Shaping a minibinder for LptE

An isoleucine sits in a loop of the bacterial LPS-assembly lipoprotein LptE, between a strand and a helix bearing leucine and glutamate side chains. This is the site approached by a helical minibinder of 64 residues. Every structure and effect described here is a computed prediction, and none rests on a measurement.

Target sequence: MLKINLLAIMVTILSSCGFHTPYTNSTINASITSNRNNIFANELQKHFNQNMHKILVIQVGTENQNQRTVSYTSSNEASSYTLNLNIPIKVFNHNKKLLLSKTFSANTYLNKIDAYQANRLQIEEGYQQLRRLIIRQLLRRLYKLNEN

Starting binder: NNMTPEEIERAMRAVIRKSNSLSQLIHDIEQRSDPGDEDAQELLRFLRGILAALYAKIFYLASQ

Computed backbone of the complex, before any changes:
Amino acid sequence: MLKINLLAIMVTILSSCGFHTPYTNSTINASITSNRNNIFANELQKHFNQNMHKILVIQVGTENQNQRTVSYTSSNEASSYTLNLNIPIKVFNHNKKLLLSKTFSANTYLNKIDAYQANRLQIEEGYQQLRRLIIRQLLRRLYKLNEN
Amino acid sequence: NNMTPEEIERAMRAVIRKSNSLSQLIHDIEQRSDPGDEDAQELLRFLRGILAALYAKIFYLASQ
Repeated sequence: MLKINLLAIMVTILSSCGFHTPYTNSTINASITSNRNNIFANELQKHFNQNMHKILVIQVGTENQNQRTVSYTSSNEASSYTLNLNIPIKVFNHNKKLLLSKTFSANTYLNKIDAYQANRLQIEEGYQQLRRLIIRQLLRRLYKLNEN
Repeated sequence: NNMTPEEIERAMRAVIRKSNSLSQLIHDIEQRSDPGDEDAQELLRFLRGILAALYAKIFYLASQ
């Protein structure tokens, strides 16, 4: 039993190439407004066709990133933390009517990699995972709006 | 030894993504299991071994 379960877990880990496919089976198109250098907005743009008519305007607010230490080593150094990402988002129709105003949120738990450059990359990859999760949440809400 | 710095970073990010997912799985199991749950504790020992191997690979890549 345990060996079979461990094999299934190994396959899951190997197949998780670090991404989740966006939920985008609709014909919804949008333009995106944000502050300069907004990573979430740049990632979100990839889900829309910039050469077609844009029905919605998605206003992306500033990312609020928060890292909180949740455990320590015996020498009182951080050994794990939670990453939280909060992104305020407003969606308007073509008549500038507000359709949605919500702060989208996601979090994850990380065991600290005890090497400075690797830990920096670990945190970057953690926030990128959270952006993908929030994009999926947003696209699902946009799909519901289009269905009425 | 023929990897460029860019190839090394790309490989390291891929291993880090896997280690982040495994860390979350280990955390979830730890939160919902007791120390007396021997099946869960055996699973945790195995997963922690895999995580240690992923960290060793990250450390190796970082040393290039």

Each candidate is built on the current lead, the best design so far, and compared with it.

What do S21M and S23Q, in the binder's first helix, do? They are expected to enhance affinity, and both are carried forward. The serines only grazed LptE. Now Met21 rests against the target's Cys17, while the longer Gln23 reaches target Leu110 and Asn111 and hydrogen-bonds to the latter's backbone.

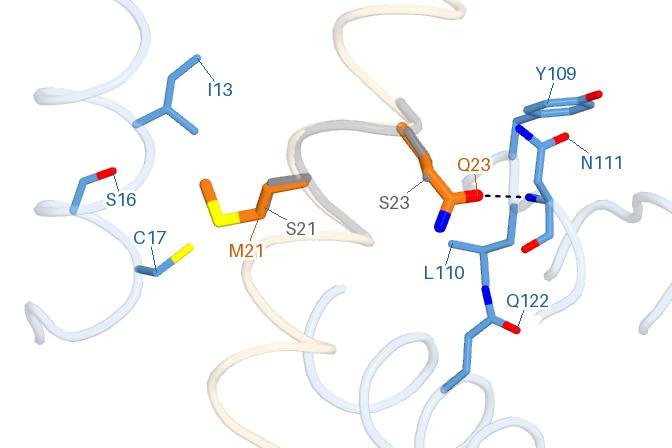
S23Q and S21M near target Cys17, Leu110 and Asn111, with old side chains gray, new ones orange and target residues blue. Each close-up shows one of several predicted models, with close polar atoms joined by dashes; the text counts only contacts that most of the models share.

How does R13K fare alongside F46V in the second helix? The calculation disfavors the pair. Binder Arg13 lay against target Leu121 and formed salt bridges with Glu124 and Glu125; lysine, despite its charge, keeps only the leucine contact. The small Val46 also gives up phenylalanine's packing with target Leu6 and Met10.

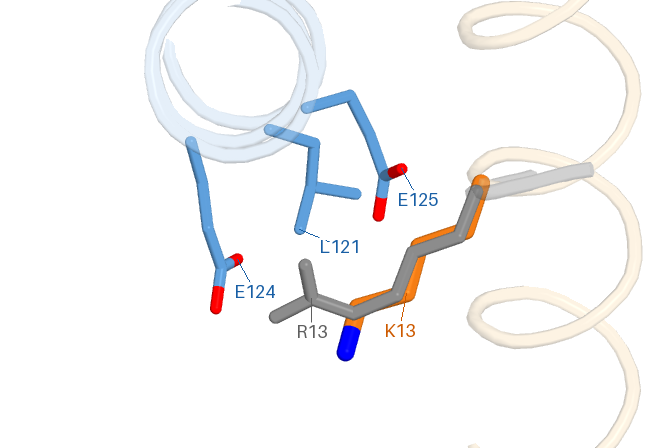
R13K with target Leu121, Glu124 and Glu125.

What about M21S with F59M? Predicted binding is about the same, so the current lead stays. Binder position 21 loses target Cys17, and position 59, in the second helix, keeps target Ala115 but lets go of Ile113. Neither lost contact appears essential.

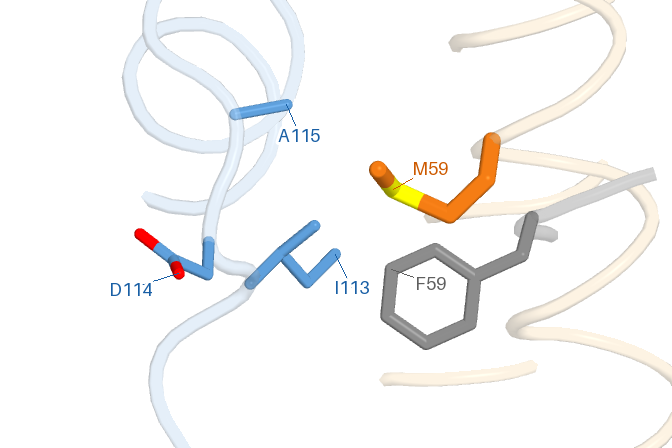
F59M beside target Ile113, Asp114 and Ala115.

What follows from M12A, E42A and L47I? This candidate is less likely to bind, by the model. Short alanines give up most of binder Met12's packing with target Ala118 and Leu121, and Glu42's contact with target Leu2. Binder position 47 has no lasting contact either way, so lost packing is a plausible cause.

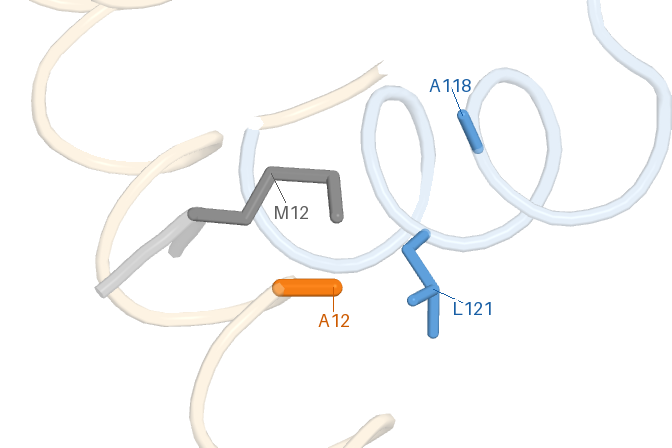
M12A facing target Ala118 and Leu121.

How does the binder take R17M and L43E? They are expected to reduce affinity. Met17 escapes the like charge of target Arg132 but forfeits the salt bridge to Glu125. Binder Glu43 still meets target Leu6, placing a charge against a greasy side chain. Either replacement could be responsible.

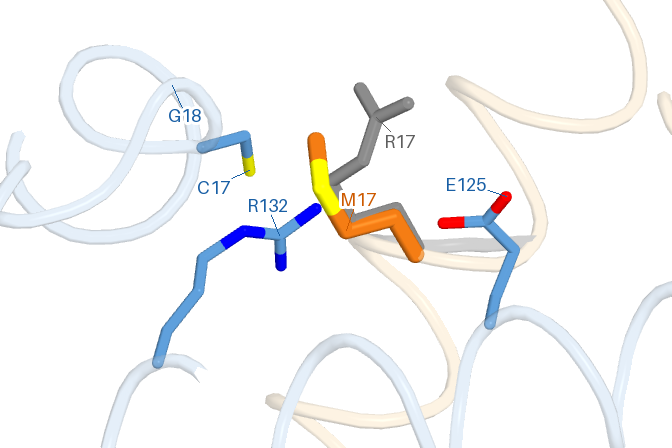
R17M with target Glu125 and Arg132.

What happens with I16Y, M21F and L43V? The calculation strongly disfavors them. Binder Tyr16 keeps isoleucine's contacts with target Ala118, Leu121, Gln122 and Glu125, adding a hydrogen bond to Ala118's backbone. Phe21 trades target Cys17 for Leu14 and Phe19, and Val43 loses target Leu6. Binder Arg13 also loses its Leu121 packing and Glu125 salt bridge, perhaps because added bulk disturbs the fit.

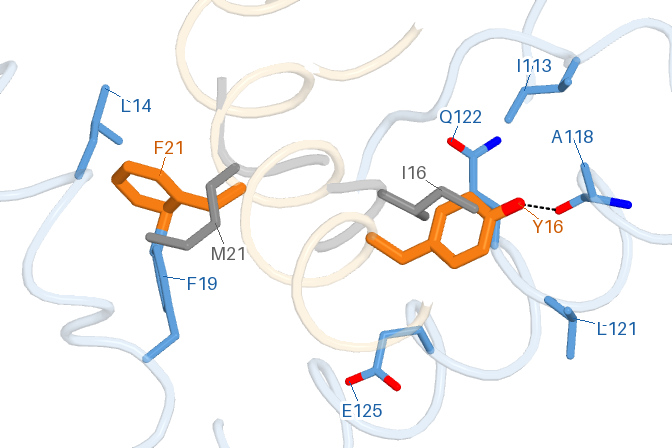
I16Y and M21F among target Leu14, Phe19, Ala118, Leu121 and Glu125.

Where do S19Y and F59M take the design? By the model it is more likely to bind, and it becomes the current lead. Binder Ser19 had no stable partner, whereas tyrosine's ring reaches target Ile113. Met59 again keeps only target Ala115. Elsewhere, binder Ile16 gains Ile113, and Asn20 and Tyr55 gain hydrogen bonds to target Gln122 and the Asp114 backbone, respectively. Fuller cover of the loop may explain the gain, though neither replacement is tested alone.

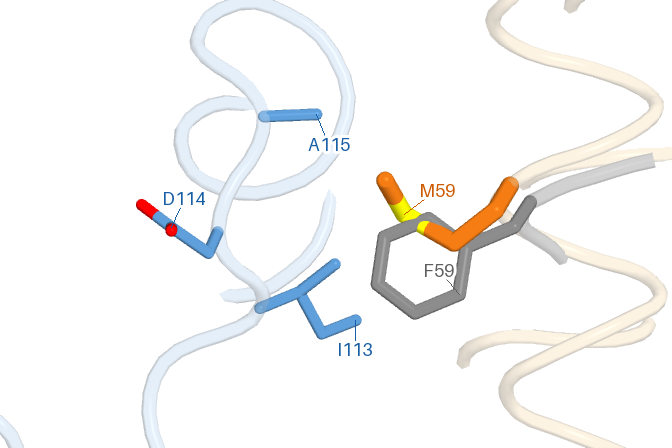
F59M near target Ile113, Asp114 and Ala115.

Do M12I and Y55T change the picture? The calculation finds little difference, and neither is kept. Ile12 loses target Ala118 and merely brushes Leu121, while Thr55 gives up target Ile113 and the Asp114 backbone bond. Binder Gln23 gains backbone hydrogen bonds to target Tyr109 and Asn111, which may compensate.

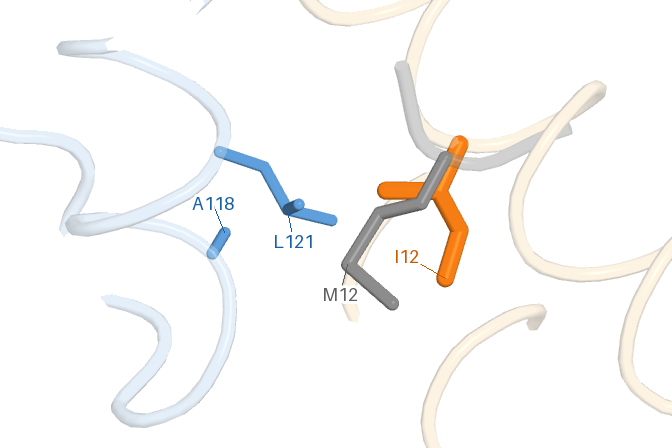
M12I facing target Ala118 and Leu121.

What comes of K18E, M21L and D28T, all in the first helix? The calculation favors this candidate, making it the current lead. Glu18 skims target Leu14 where lysine skimmed Cys17. Leu21 lightly meets target Ile13 and Gln129, where methionine had no lasting contact, and position 28 stays unengaged. These faint contacts do not explain the result, although binder Gln23 now lies against target Tyr109 and Leu110 and bonds to Tyr109's backbone.

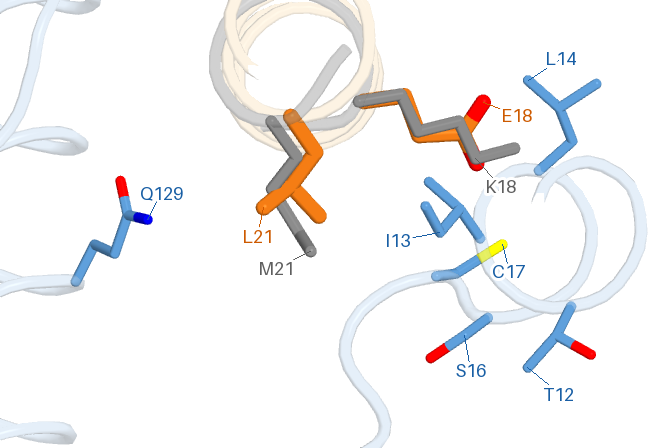
M21L and K18E near target Ile13, Leu14, Cys17 and Gln129.

How do M12Y, L47I and Y55W fare? Binding becomes far less likely, by the model. Binder Tyr12 still meets target Ala118 and Leu121, and position 47 remains free. Trp55 keeps target Ile113 but loses the Asp114 backbone bond. Binder Glu9, Ile16 and Gln23 also shed contacts, suggesting that the larger rings unsettle the interface.

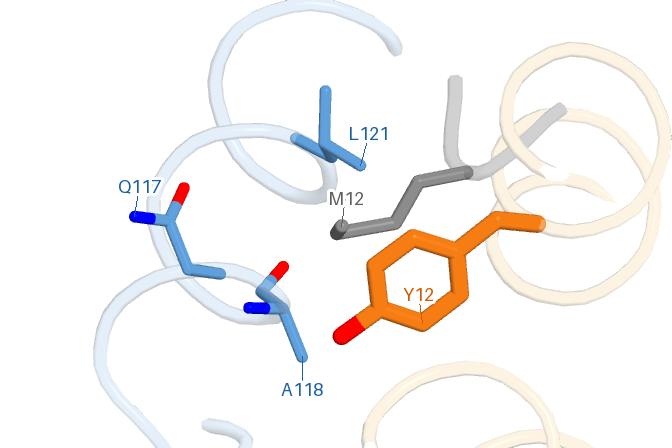
M12Y with target Gln117, Ala118 and Leu121.

What is the effect of R13A with R17F? Affinity is expected to fall. Ala13 cannot reach target Leu121, Glu124 or Glu125, and Phe17 leans on Glu125 without pairing with its charge. A new salt bridge from binder Glu9 to target Arg120 apparently does not make up the loss.

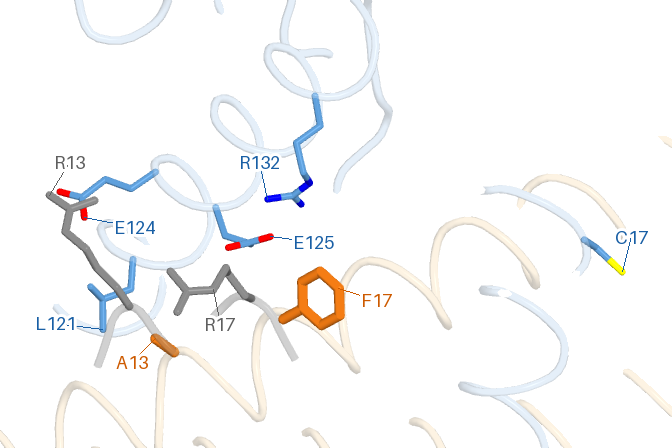
R17F and R13A opposite target Leu121, Glu124 and Glu125.

And R13E with L25V? This pair is disfavored by the calculation. Binder Glu13 retains target Leu121 but loses the salt bridges to Glu124 and Glu125, whose charge it now shares. The shorter Val25 also loses leucine's contact with the target's Ile13.

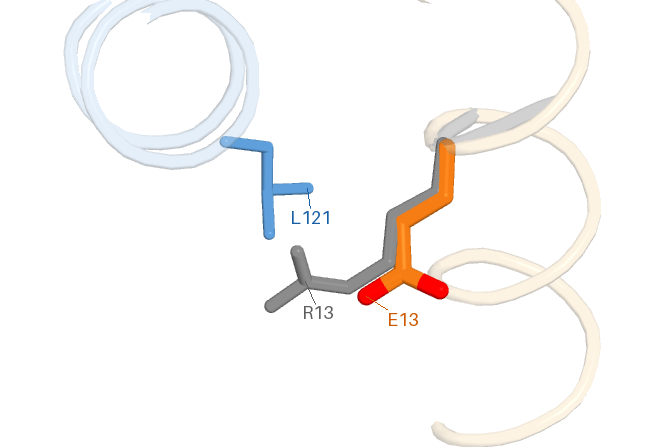
R13E beside target Leu121, with the old binder laid onto the new pose.

What if R13E comes with L47M instead? The model again makes binding less likely. The same salt bridges vanish, while binder Met47 just grazes target Met10, where leucine had no regular partner. The repeated decline points toward the shared charge reversal.

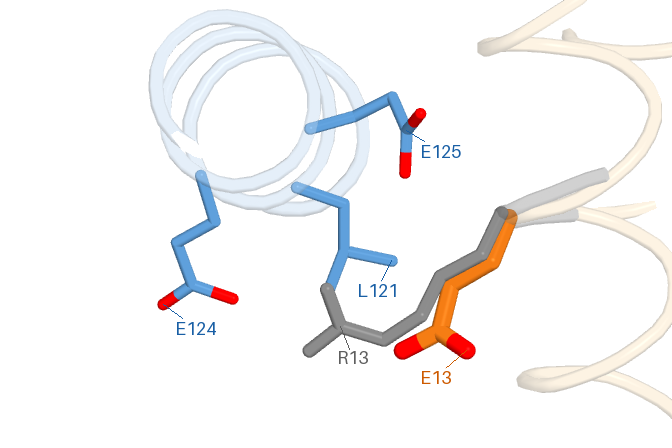
R13E with target Leu121, Glu124 and Glu125.

Do E18D and F46Y matter? Expected affinity is essentially unchanged, and the current lead stands. Binder Asp18 loses a glancing contact with target Leu14. Tyr46 settles against target Leu6, where phenylalanine only brushed Met10, with no evident net benefit.

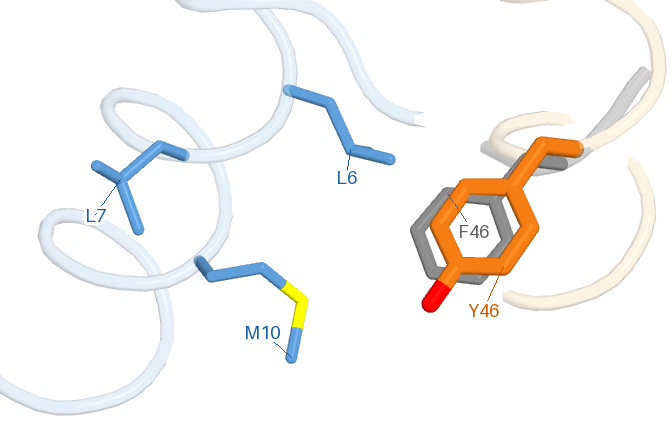
F46Y near target Leu6, Leu7 and Met10.

What do E18Q and L47M bring? The calculation is indifferent, so neither is adopted. Binder Gln18 skims target Leu14 as glutamate did, and position 47 holds no steady contact before or after. Both seem peripheral.

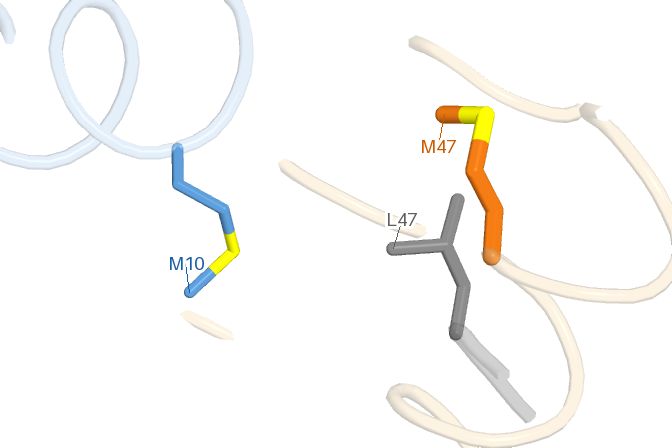
L47M with target Met10.

How does the design respond to R13Q and Y19K? It is far less likely to bind, by the model. The replacements remove the arginine that paired with target Glu124 and Glu125 and the ring that covered target Ile113. The candidate cannot be placed reliably on LptE, so its new contacts are unknown.

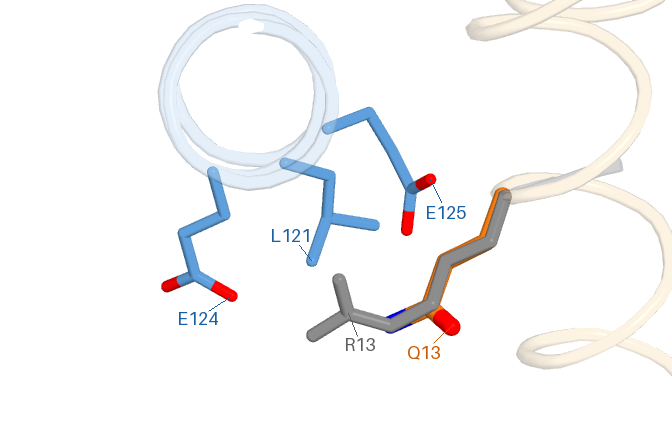
R13Q with target Leu121, Glu124 and Glu125, the candidate laid onto the earlier design's pose.

What results from E9F and I58V? They are expected to reduce affinity. Binder position 9 still meets target Leu121, and position 58 target Ile113, so the direct contacts offer little explanation. A shift in fit is possible, since binder Ile16 and Arg17 stop packing against target Glu125, and Gln23 against target Tyr109.

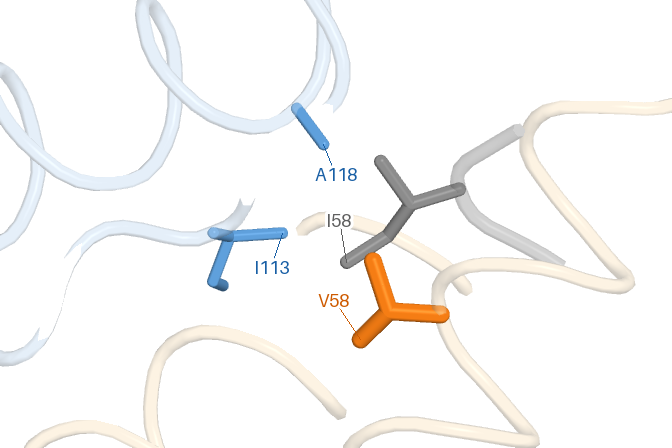
I58V near target Ile113 and Ala118.

How does R13K do when joined by Y55E? The calculation disfavors the combination. Binder Lys13 again keeps target Leu121 without the salt bridges. Glu55 loses both target Ile113 and the Asp114 backbone bond, and its charge is probably ill suited to a hydrophobic residue with an acidic neighbor.

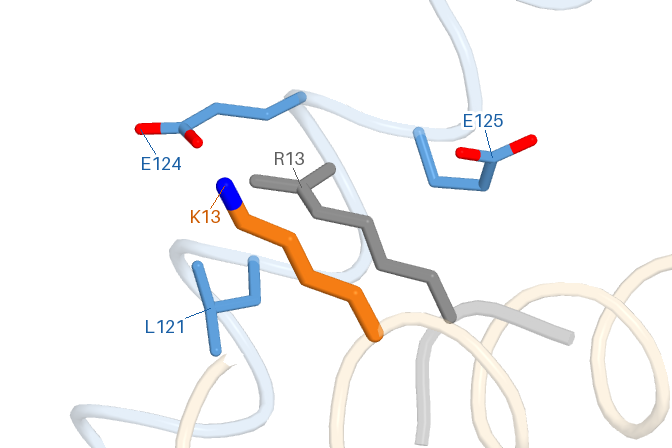
R13K opposite target Leu121, Glu124 and Glu125.

The best design overall is the candidate that added K18E, M21L and D28T. It differs from the start by K18E, S19Y, S21L, S23Q, D28T and F59M, is far more likely to bind by the model, and has a confidently predicted interface.

Final binder: NNMTPEEIERAMRAVIREYNLLQQLIHTIEQRSDPGDEDAQELLRFLRGILAALYAKIMYLASQ

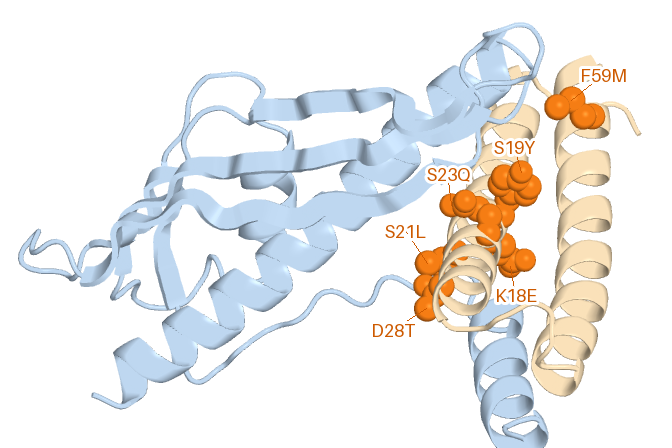
The final complex, with the target pale blue, the binder pale orange and side chains that differ from the start as orange spheres.

What, then, does LptE want from a binder? Along its helix, the predictions favor arginines at binder positions 13 and 17 facing the acidic patch of target Glu124 and Glu125, with medium-sized hydrophobic Met12 and Ile16 against target Ala118 and Leu121. Along its strand, they favor amide side chains: binder Gln23 and Gln24 hydrogen-bond to the backbone, while Asn20 lies on target Leu110 and bonds to Gln122. At the loop, they favor binder Tyr19, Tyr55 and Ile58 around target Ile113, with Met59 on target Ala115, although one candidate tolerates threonine at 55.

The predictions disfavor every candidate that replaces binder Arg13, even with lysine. They also argue against aromatic bulk at binder positions 12 and 16, tryptophan at 55, and charges at 19, 43 and 55, with the caution that each of these came alongside other replacements.